# Reshaping a minibinder against a Cedecea neteri protein E-like domain

A helical methionine lies amid a greasy patch on the surface-adhesin protein E-like domain-containing protein of Cedecea neteri. This protein was the target of a 63-residue minibinder. All structures were predicted, and every binding verdict was computed from their interfaces rather than measured.

Target sequence: MKRALILSVLLLLSGCAKPVKQPEPRPTGMIKIMEDKDVTTYISMLSVALYQGNPHLRQFYLINNYVKPSLMSEKENLFVRSSRAINVVNCERPERSVFDRVYLSELYGEGKVVAKKDPIGQWQTFPQDSVAGLIQKMVCAIDPALLKDASLKETRKAWMD

Starting binder: MSIKEKILEKLEKLIEESDNPIEKKMLTTMYDFIKKNDPSVIGDFKDVDGTVDYGEEKEILSQ

Structure prediction before any mutation:
Amino acid sequence: MKRALILSVLLLLSGCAKPVKQPEPRPTGMIKIMEDKDVTTYISMLSVALYQGNPHLRQFYLINNYVKPSLMSEKENLFVRSSRAINVVNCERPERSVFDRVYLSELYGEGKVVAKKDPIGQWQTFPQDSVAGLIQKMVCAIDPALLKDASLKETRKAWMD
Amino acid sequence: MSIKEKILEKLEKLIEESDNPIEKKMLTTMYDFIKKNDPSVIGDFKDVDGTVDYGEEKEILSQ
């Protein structure tokens, strides 16, 4: 699958989606890391922090914008347009955990929370030569002295939309 | 000219324009990764976070 192209960088500048709504502007600090026909995935740069103060564990939000809104069966007229989940990666091993996933009515993790999936995050391995491997390298390359502890109330408040 | 080269040019510009050291480091890391790898590697991420995980709602939506 060859959706490596960030074609979206140029196409998003056009913004001429028909027939109805103009796209919402991308919030500051959102780095696009992947796009395919169904989903565009962003990492929230402002959300990167130390998980529980551990410099070997990096916590951050991944946001998925869905190309096609999904109607939720139990709530009439509620659509899912995006999701946001907490990710923690281990900087010493190719493993990550995902938890606190929420699904939202607007792009970029905005709008109303339409549904939640709150799994107990288990460590899952990933190939080093993959997008998950890229994400690990990106967040683990940051000097931990530049990062705050994700458990701090001030940190969470400043890095939420 | 190639897709890879276009992506790398865009990243170079974003890196130069950024005033945030965290953003610069993340973008530079992305640049180096893409420079070393075949663009087809990027498709693998879908298994990590591309799965829609709505529980019951996902099952309804996929009908």

The binder's second helix initially covered that methionine, M138, while its third helix and the following loop reached toward target V131 and Y103. Each candidate added mutations to the working design, the best binder so far.

## K25->E, M26->W, M30->W and D53->L

Binder K25 touched target A141, M26 and M30 shared the patch around M138, and D53 bonded to Y103 and K117. With these mutations, predicted binding dropped sharply, and they were discarded. No reliable pose emerged. Two tryptophans may have crowded the patch, and leucine could not form aspartate's salt bridge.

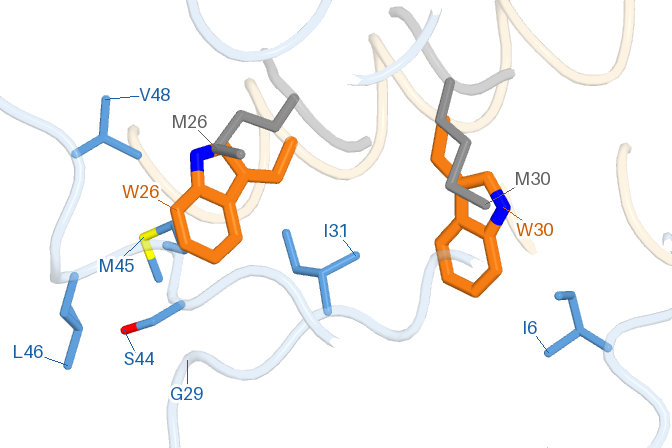
M26->W and M30->W are overlaid on the earlier pose near target I31, M45 and V48, with old side chains gray, new ones orange and target residues blue. Throughout, dashed lines are the polar contacts of just the one model drawn; the text counts only contacts that most of the models share.

## I3->L, I7->V, E23->F and L61->F

Binder I3 and I7 had no stable contacts, while E23 touched target M45 and L61 touched M72. This candidate was expected to bind less avidly than the working design and was dropped. It docked differently, with L3 on target L146, V7 around I142, F23 on L134 and F61 on Y103. The new hydrophobic contacts apparently did not make up for the old arrangement.

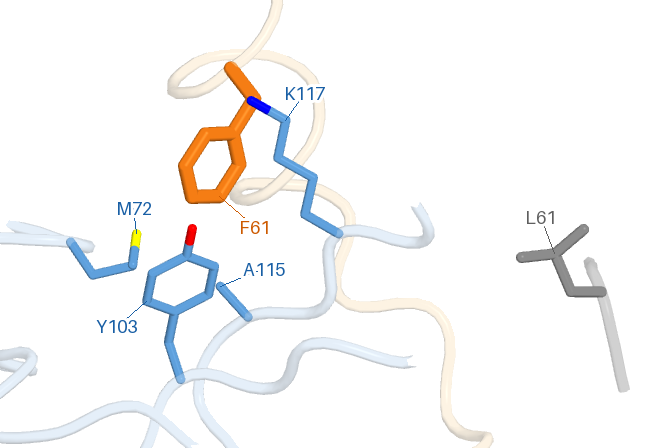
L61->F is shown near target M72 and Y103, with the old binder overlaid on the new pose.

## K25->R, I42->L and E57->R

Binder K25, I42 and E57 rested against target A141, V131 and M72, respectively. Once they were mutated, modeled binding weakened greatly, so the working design stood. No dependable pose was found. One possibility is that R57 put positive charge too near target R101 and K117.

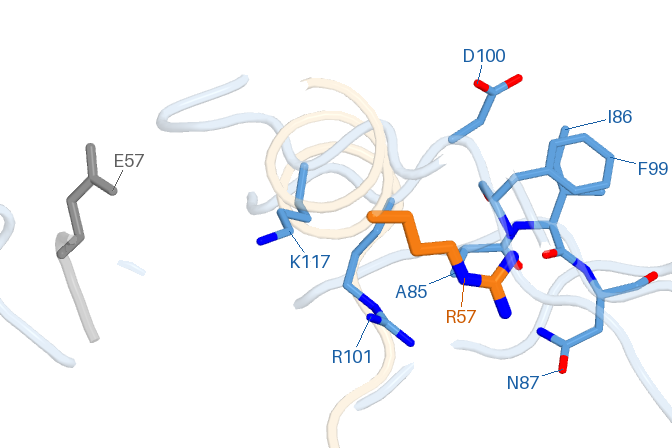
E57->R is overlaid on the earlier pose near target R101 and K117.

## F45->I and E57->N

Binder F45 sat among target M34, T41, L62, V131 and I135, and E57 lay against M72. In the model, the pair enhanced binding, and this candidate became the working design. I45 retained only target M34, and N57 grazed K117. The binder shifted, bringing its V48 onto target V131. A smaller side chain at 45 may have let it reseat, though the contacts alone do not explain the gain.

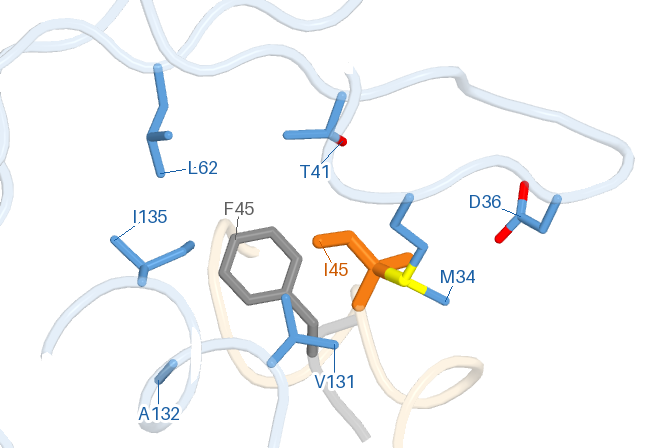
F45->I is shown among target M34, T41, L62, V131 and I135.

## M30->W, D44->W and N57->R

Binder M30 contacted target L134 and M138, D44 had no regular partner, and N57 brushed K117. On this prediction, the mutations would make binding much weaker, and none was kept. The pose was unresolved. W30 and R57 had each appeared in an earlier setback, casting suspicion on both without isolating either.

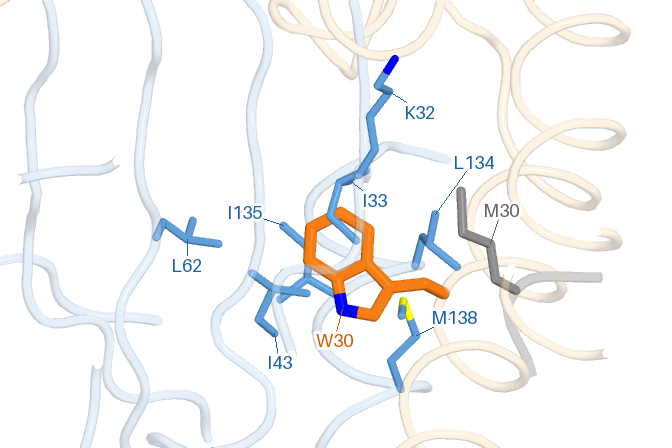
M30->W is overlaid on the earlier pose near target I33, L134 and M138.

## K10->E, V48->G, D49->K and V52->G

Binder V48 leaned on target V131 and V52 skimmed Y66, while K10 and D49 lacked lasting contacts. Computed binding fell steeply, and the candidate was set aside. It had no trustworthy pose. Two extra glycines together with a charge reversal may have unsettled the loop.

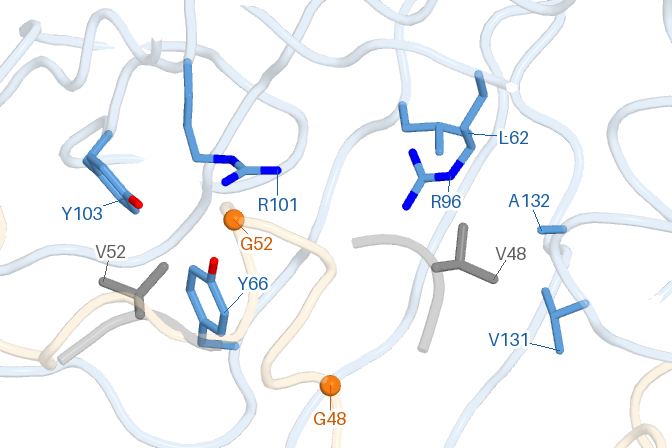
V52->G and V48->G are overlaid on the earlier pose near target Y66 and V131.

## K46->L, D47->T and V48->G

Binder K46 only grazed target D36, D47 had no stable partner, and V48 lay on V131. This candidate was predicted to bind more avidly and replaced the working design. In a shifted pose, L46 formed a backbone hydrogen bond with target E35, while T47 and G48 made only glancing contacts. Binder D49 gained a hydrogen bond to the backbone of target V131.

The loop may have found a better path. Since V48->G also belonged to the previous candidate, its effect could not be read apart from its companions.

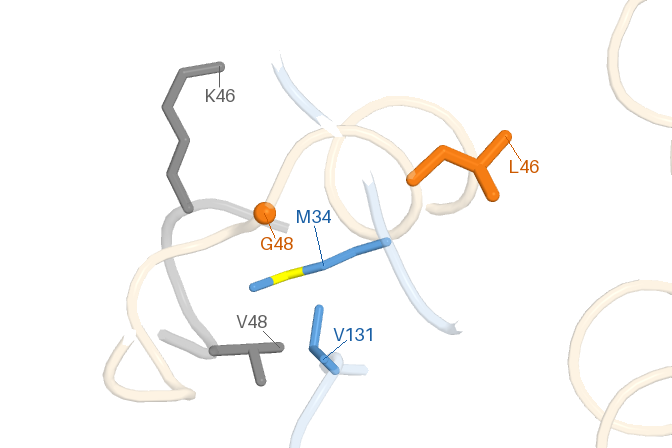
V48->G and K46->L are shown near target M34 and V131, with the old binder overlaid on the new pose.

## M30->F, N37->R, G55->F and I60->F

Binder M30 touched target L134 and M138, and N37 brushed D129. The G55 backbone bonded to target Y66 and Y103, while I60 met M72, Y103, A115 and K117. With all four mutations applied, predicted binding strengthened, and they were carried forward.

The pose shifted again. F30 added target I33, R37 formed a salt bridge with D129, F55 nestled among Y66, S70, M72, V80 and Y103, and F60 covered M72, Y103 and A115. Binder I45 gained a backbone bond to target V131, while L46 lost its bond to E35. Aromatic rings filling hydrophobic surfaces and a new charge pair could all have helped.

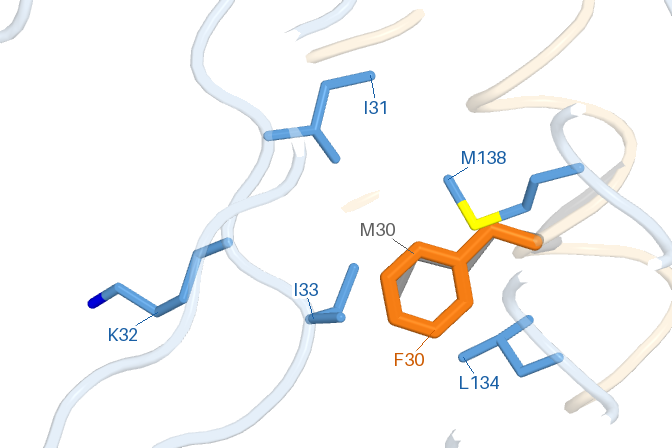
M30->F is shown beside target I33, L134 and M138.

## E23->M and K25->Q

Binder E23 lay against target M45, and K25 against A141. The modeled changes appeared to impair binding and were rejected. M23 reached target G29, M45 and L46, and Q25 bonded to the D143 backbone. However, binder N20 and I22 left target M45, and M26 left I31, so the shift probably cost more than it gained.

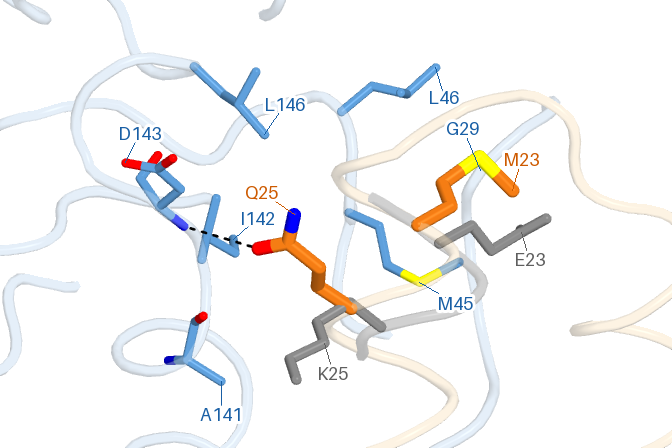
E23->M and K25->Q are shown near target M45, A141 and D143.

## N20->L, D49->I, Y54->V and F60->Q

Binder N20 touched target M45, and D49 skimmed the region around V131. Y54 hydrogen-bonded to target D36 and lay against D38 and V39, while F60 covered M72, Y103 and A115. The prediction was for far weaker binding, leaving the working design in place. No credible pose formed, perhaps because two well-seated aromatic rings disappeared together.

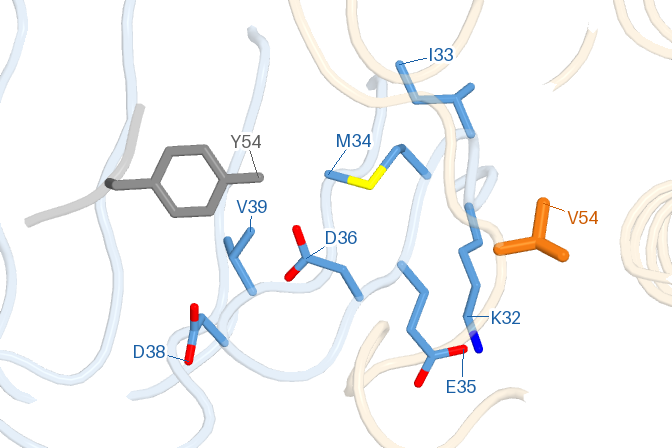
Y54->V is overlaid on the earlier pose near target D36, D38 and V39.

## N20->D, T29->A and G43->Y

Binder N20 met target M45, T29 fitted against K137, M138 and A141, and G43 had no consistent contact. Modeled binding dropped heavily, and the mutations were abandoned. With no clear pose, the cause remained uncertain, although alanine would offer less packing surface than threonine.

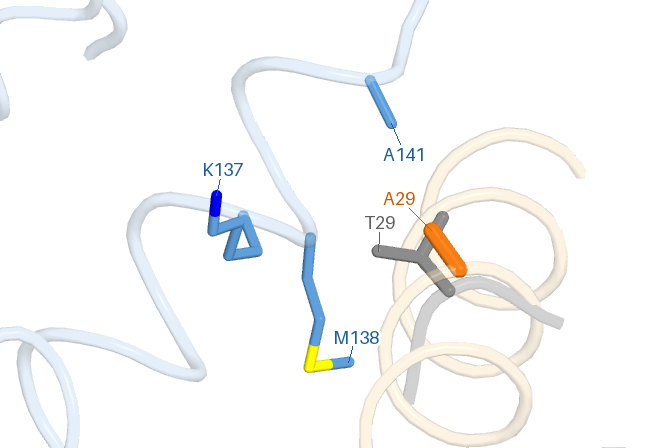
T29->A is overlaid on the earlier pose near target K137, M138 and A141.

## E23->F, L27->M, R37->V and E59->K

Binder E23 and L27 touched target M45 and I31, while R37 and E59 formed salt bridges with D129 and K117. This candidate was expected to bind far less avidly and was not retained. Its pose was unreliable. Removing both charge pairs, and placing lysine opposite lysine, plausibly contributed.

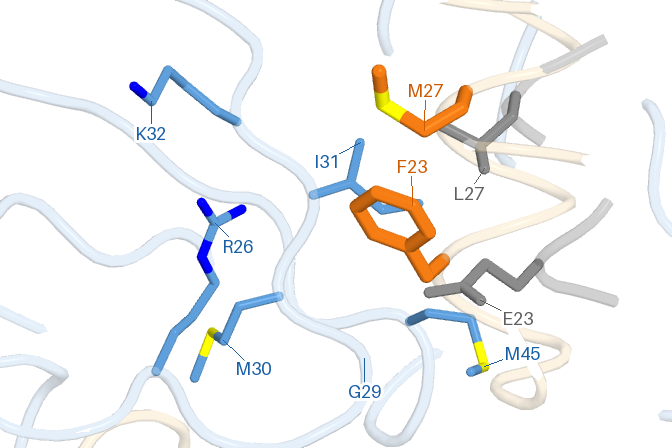
E23->F and L27->M are overlaid on the earlier pose near target I31 and M45.

## D53->E and L61->D

Binder D53 hydrogen-bonded to target Y66 and Y103 and paired with R101, while L61 grazed L71 and M72. After these mutations, predicted binding persisted essentially unchanged, so the working design stayed. E53 kept those partners and also reached target K117, while D61 had no stable contact. Preserving the acid probably preserved the network, though some second-helix contacts were exchanged.

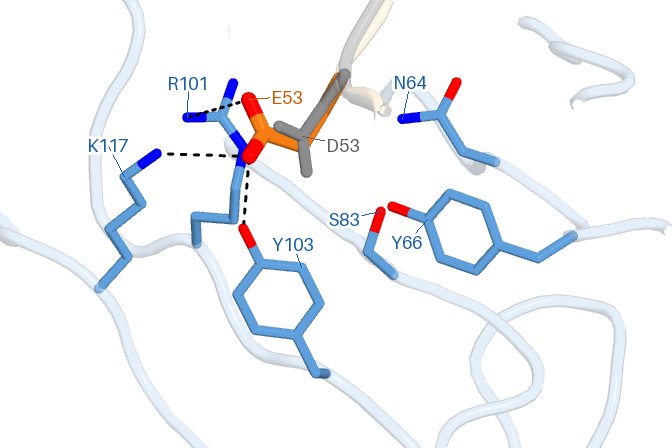
D53->E is shown among target Y66, R101, Y103 and K117.

## M26->V and D53->F

Binder M26 nestled among target I31, I43, M45, V48, M138 and I142, and D53 held its polar network around R101. In the model, the pair severely impaired binding and was discarded. No convincing pose remained. Valine likely lacked methionine's reach, and phenylalanine could not supply the negative charge.

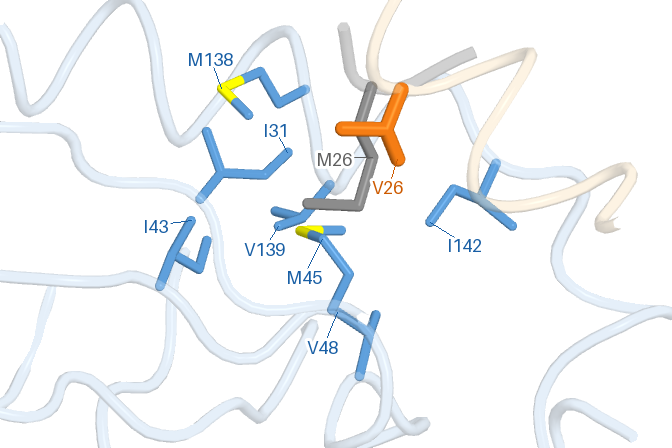
M26->V is overlaid on the earlier pose among target I31, I43, M45, M138 and I142.

## F55->W and F60->Y

Binder F55 and F60 shared target M72 and Y103, with F55 also touching Y66, S70 and V80, and F60 touching A115. On this prediction, binding would be about the same, and the phenylalanines were retained. W55 kept the same neighbors, suggesting room for a larger ring, while Y60 lost steady contact.

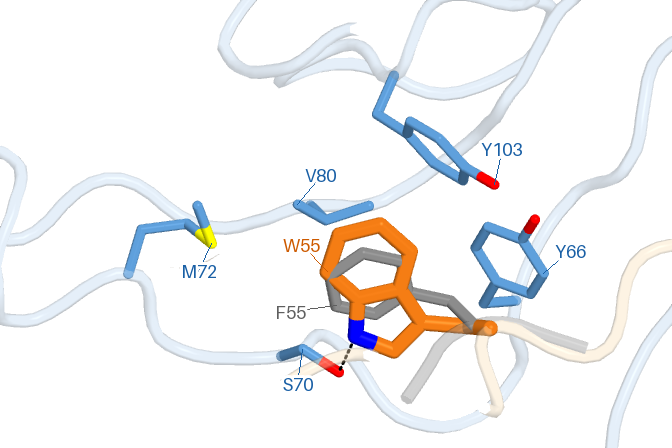
F55->W is shown among target Y66, S70, M72, V80 and Y103.

## L27->A, F30->A, F33->I and L61->H

Binder L27 touched target I31, F30 met I33, L134 and M138, F33 lay on L134 and K137, and L61 grazed L71 and M72. Computed binding declined steeply, and the candidate was dropped. A27 and H61 had no stable contacts and A30 kept only target M138, although the binder's new I33 preserved both partners. The alanines probably left the hydrophobic patch underfilled.

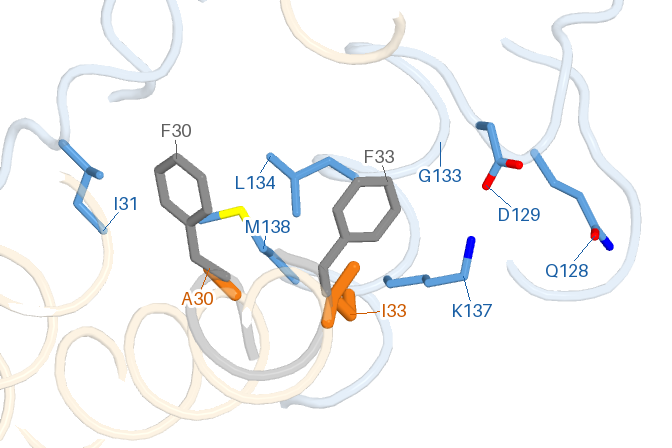
F33->I and F30->A are shown near target L134, K137 and M138.

## The resulting design

The best design overall combined M30->F, N37->R, F45->I, K46->L, D47->T, V48->G, G55->F, E57->N and I60->F. It had a confidently modeled interface and was predicted to bind far better than the start.

Final binder: MSIKEKILEKLEKLIEESDNPIEKKMLTTFYDFIKKRDPSVIGDILTGDGTVDYFENKEFLSQ

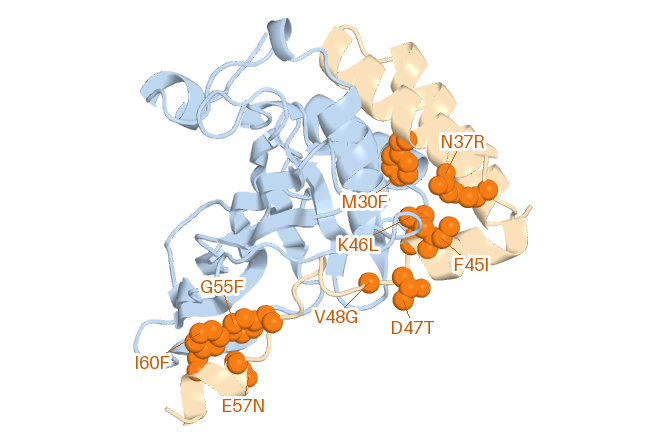
The final complex has the target in pale blue, the binder in pale orange and mutated side chains as orange spheres.

## What this target wants

The predictions favored a well-filled hydrophobic patch around target M138, covered by binder I22, M26, L27, T29, F30 and F33. Methionine suited position 26 and phenylalanine suited 30. Candidates with tryptophan or a small residue at either position fared badly.

A second patch, around target M72 and Y103, favored rings at binder 55 and 60, with tryptophan tolerated at 55. Between the patches, binder I45 made a backbone bond to target V131 and Y54 engaged D36. The models also favored complementary charges: an acid at binder 53 facing target R101, E59 facing K117, and R37 facing D129.

They argued against hydrophobic residues at binder 53, arginine at 57, and changes at 20, 23 and 25. Because mutations always came in groups, these preferences remain inferences about individual positions.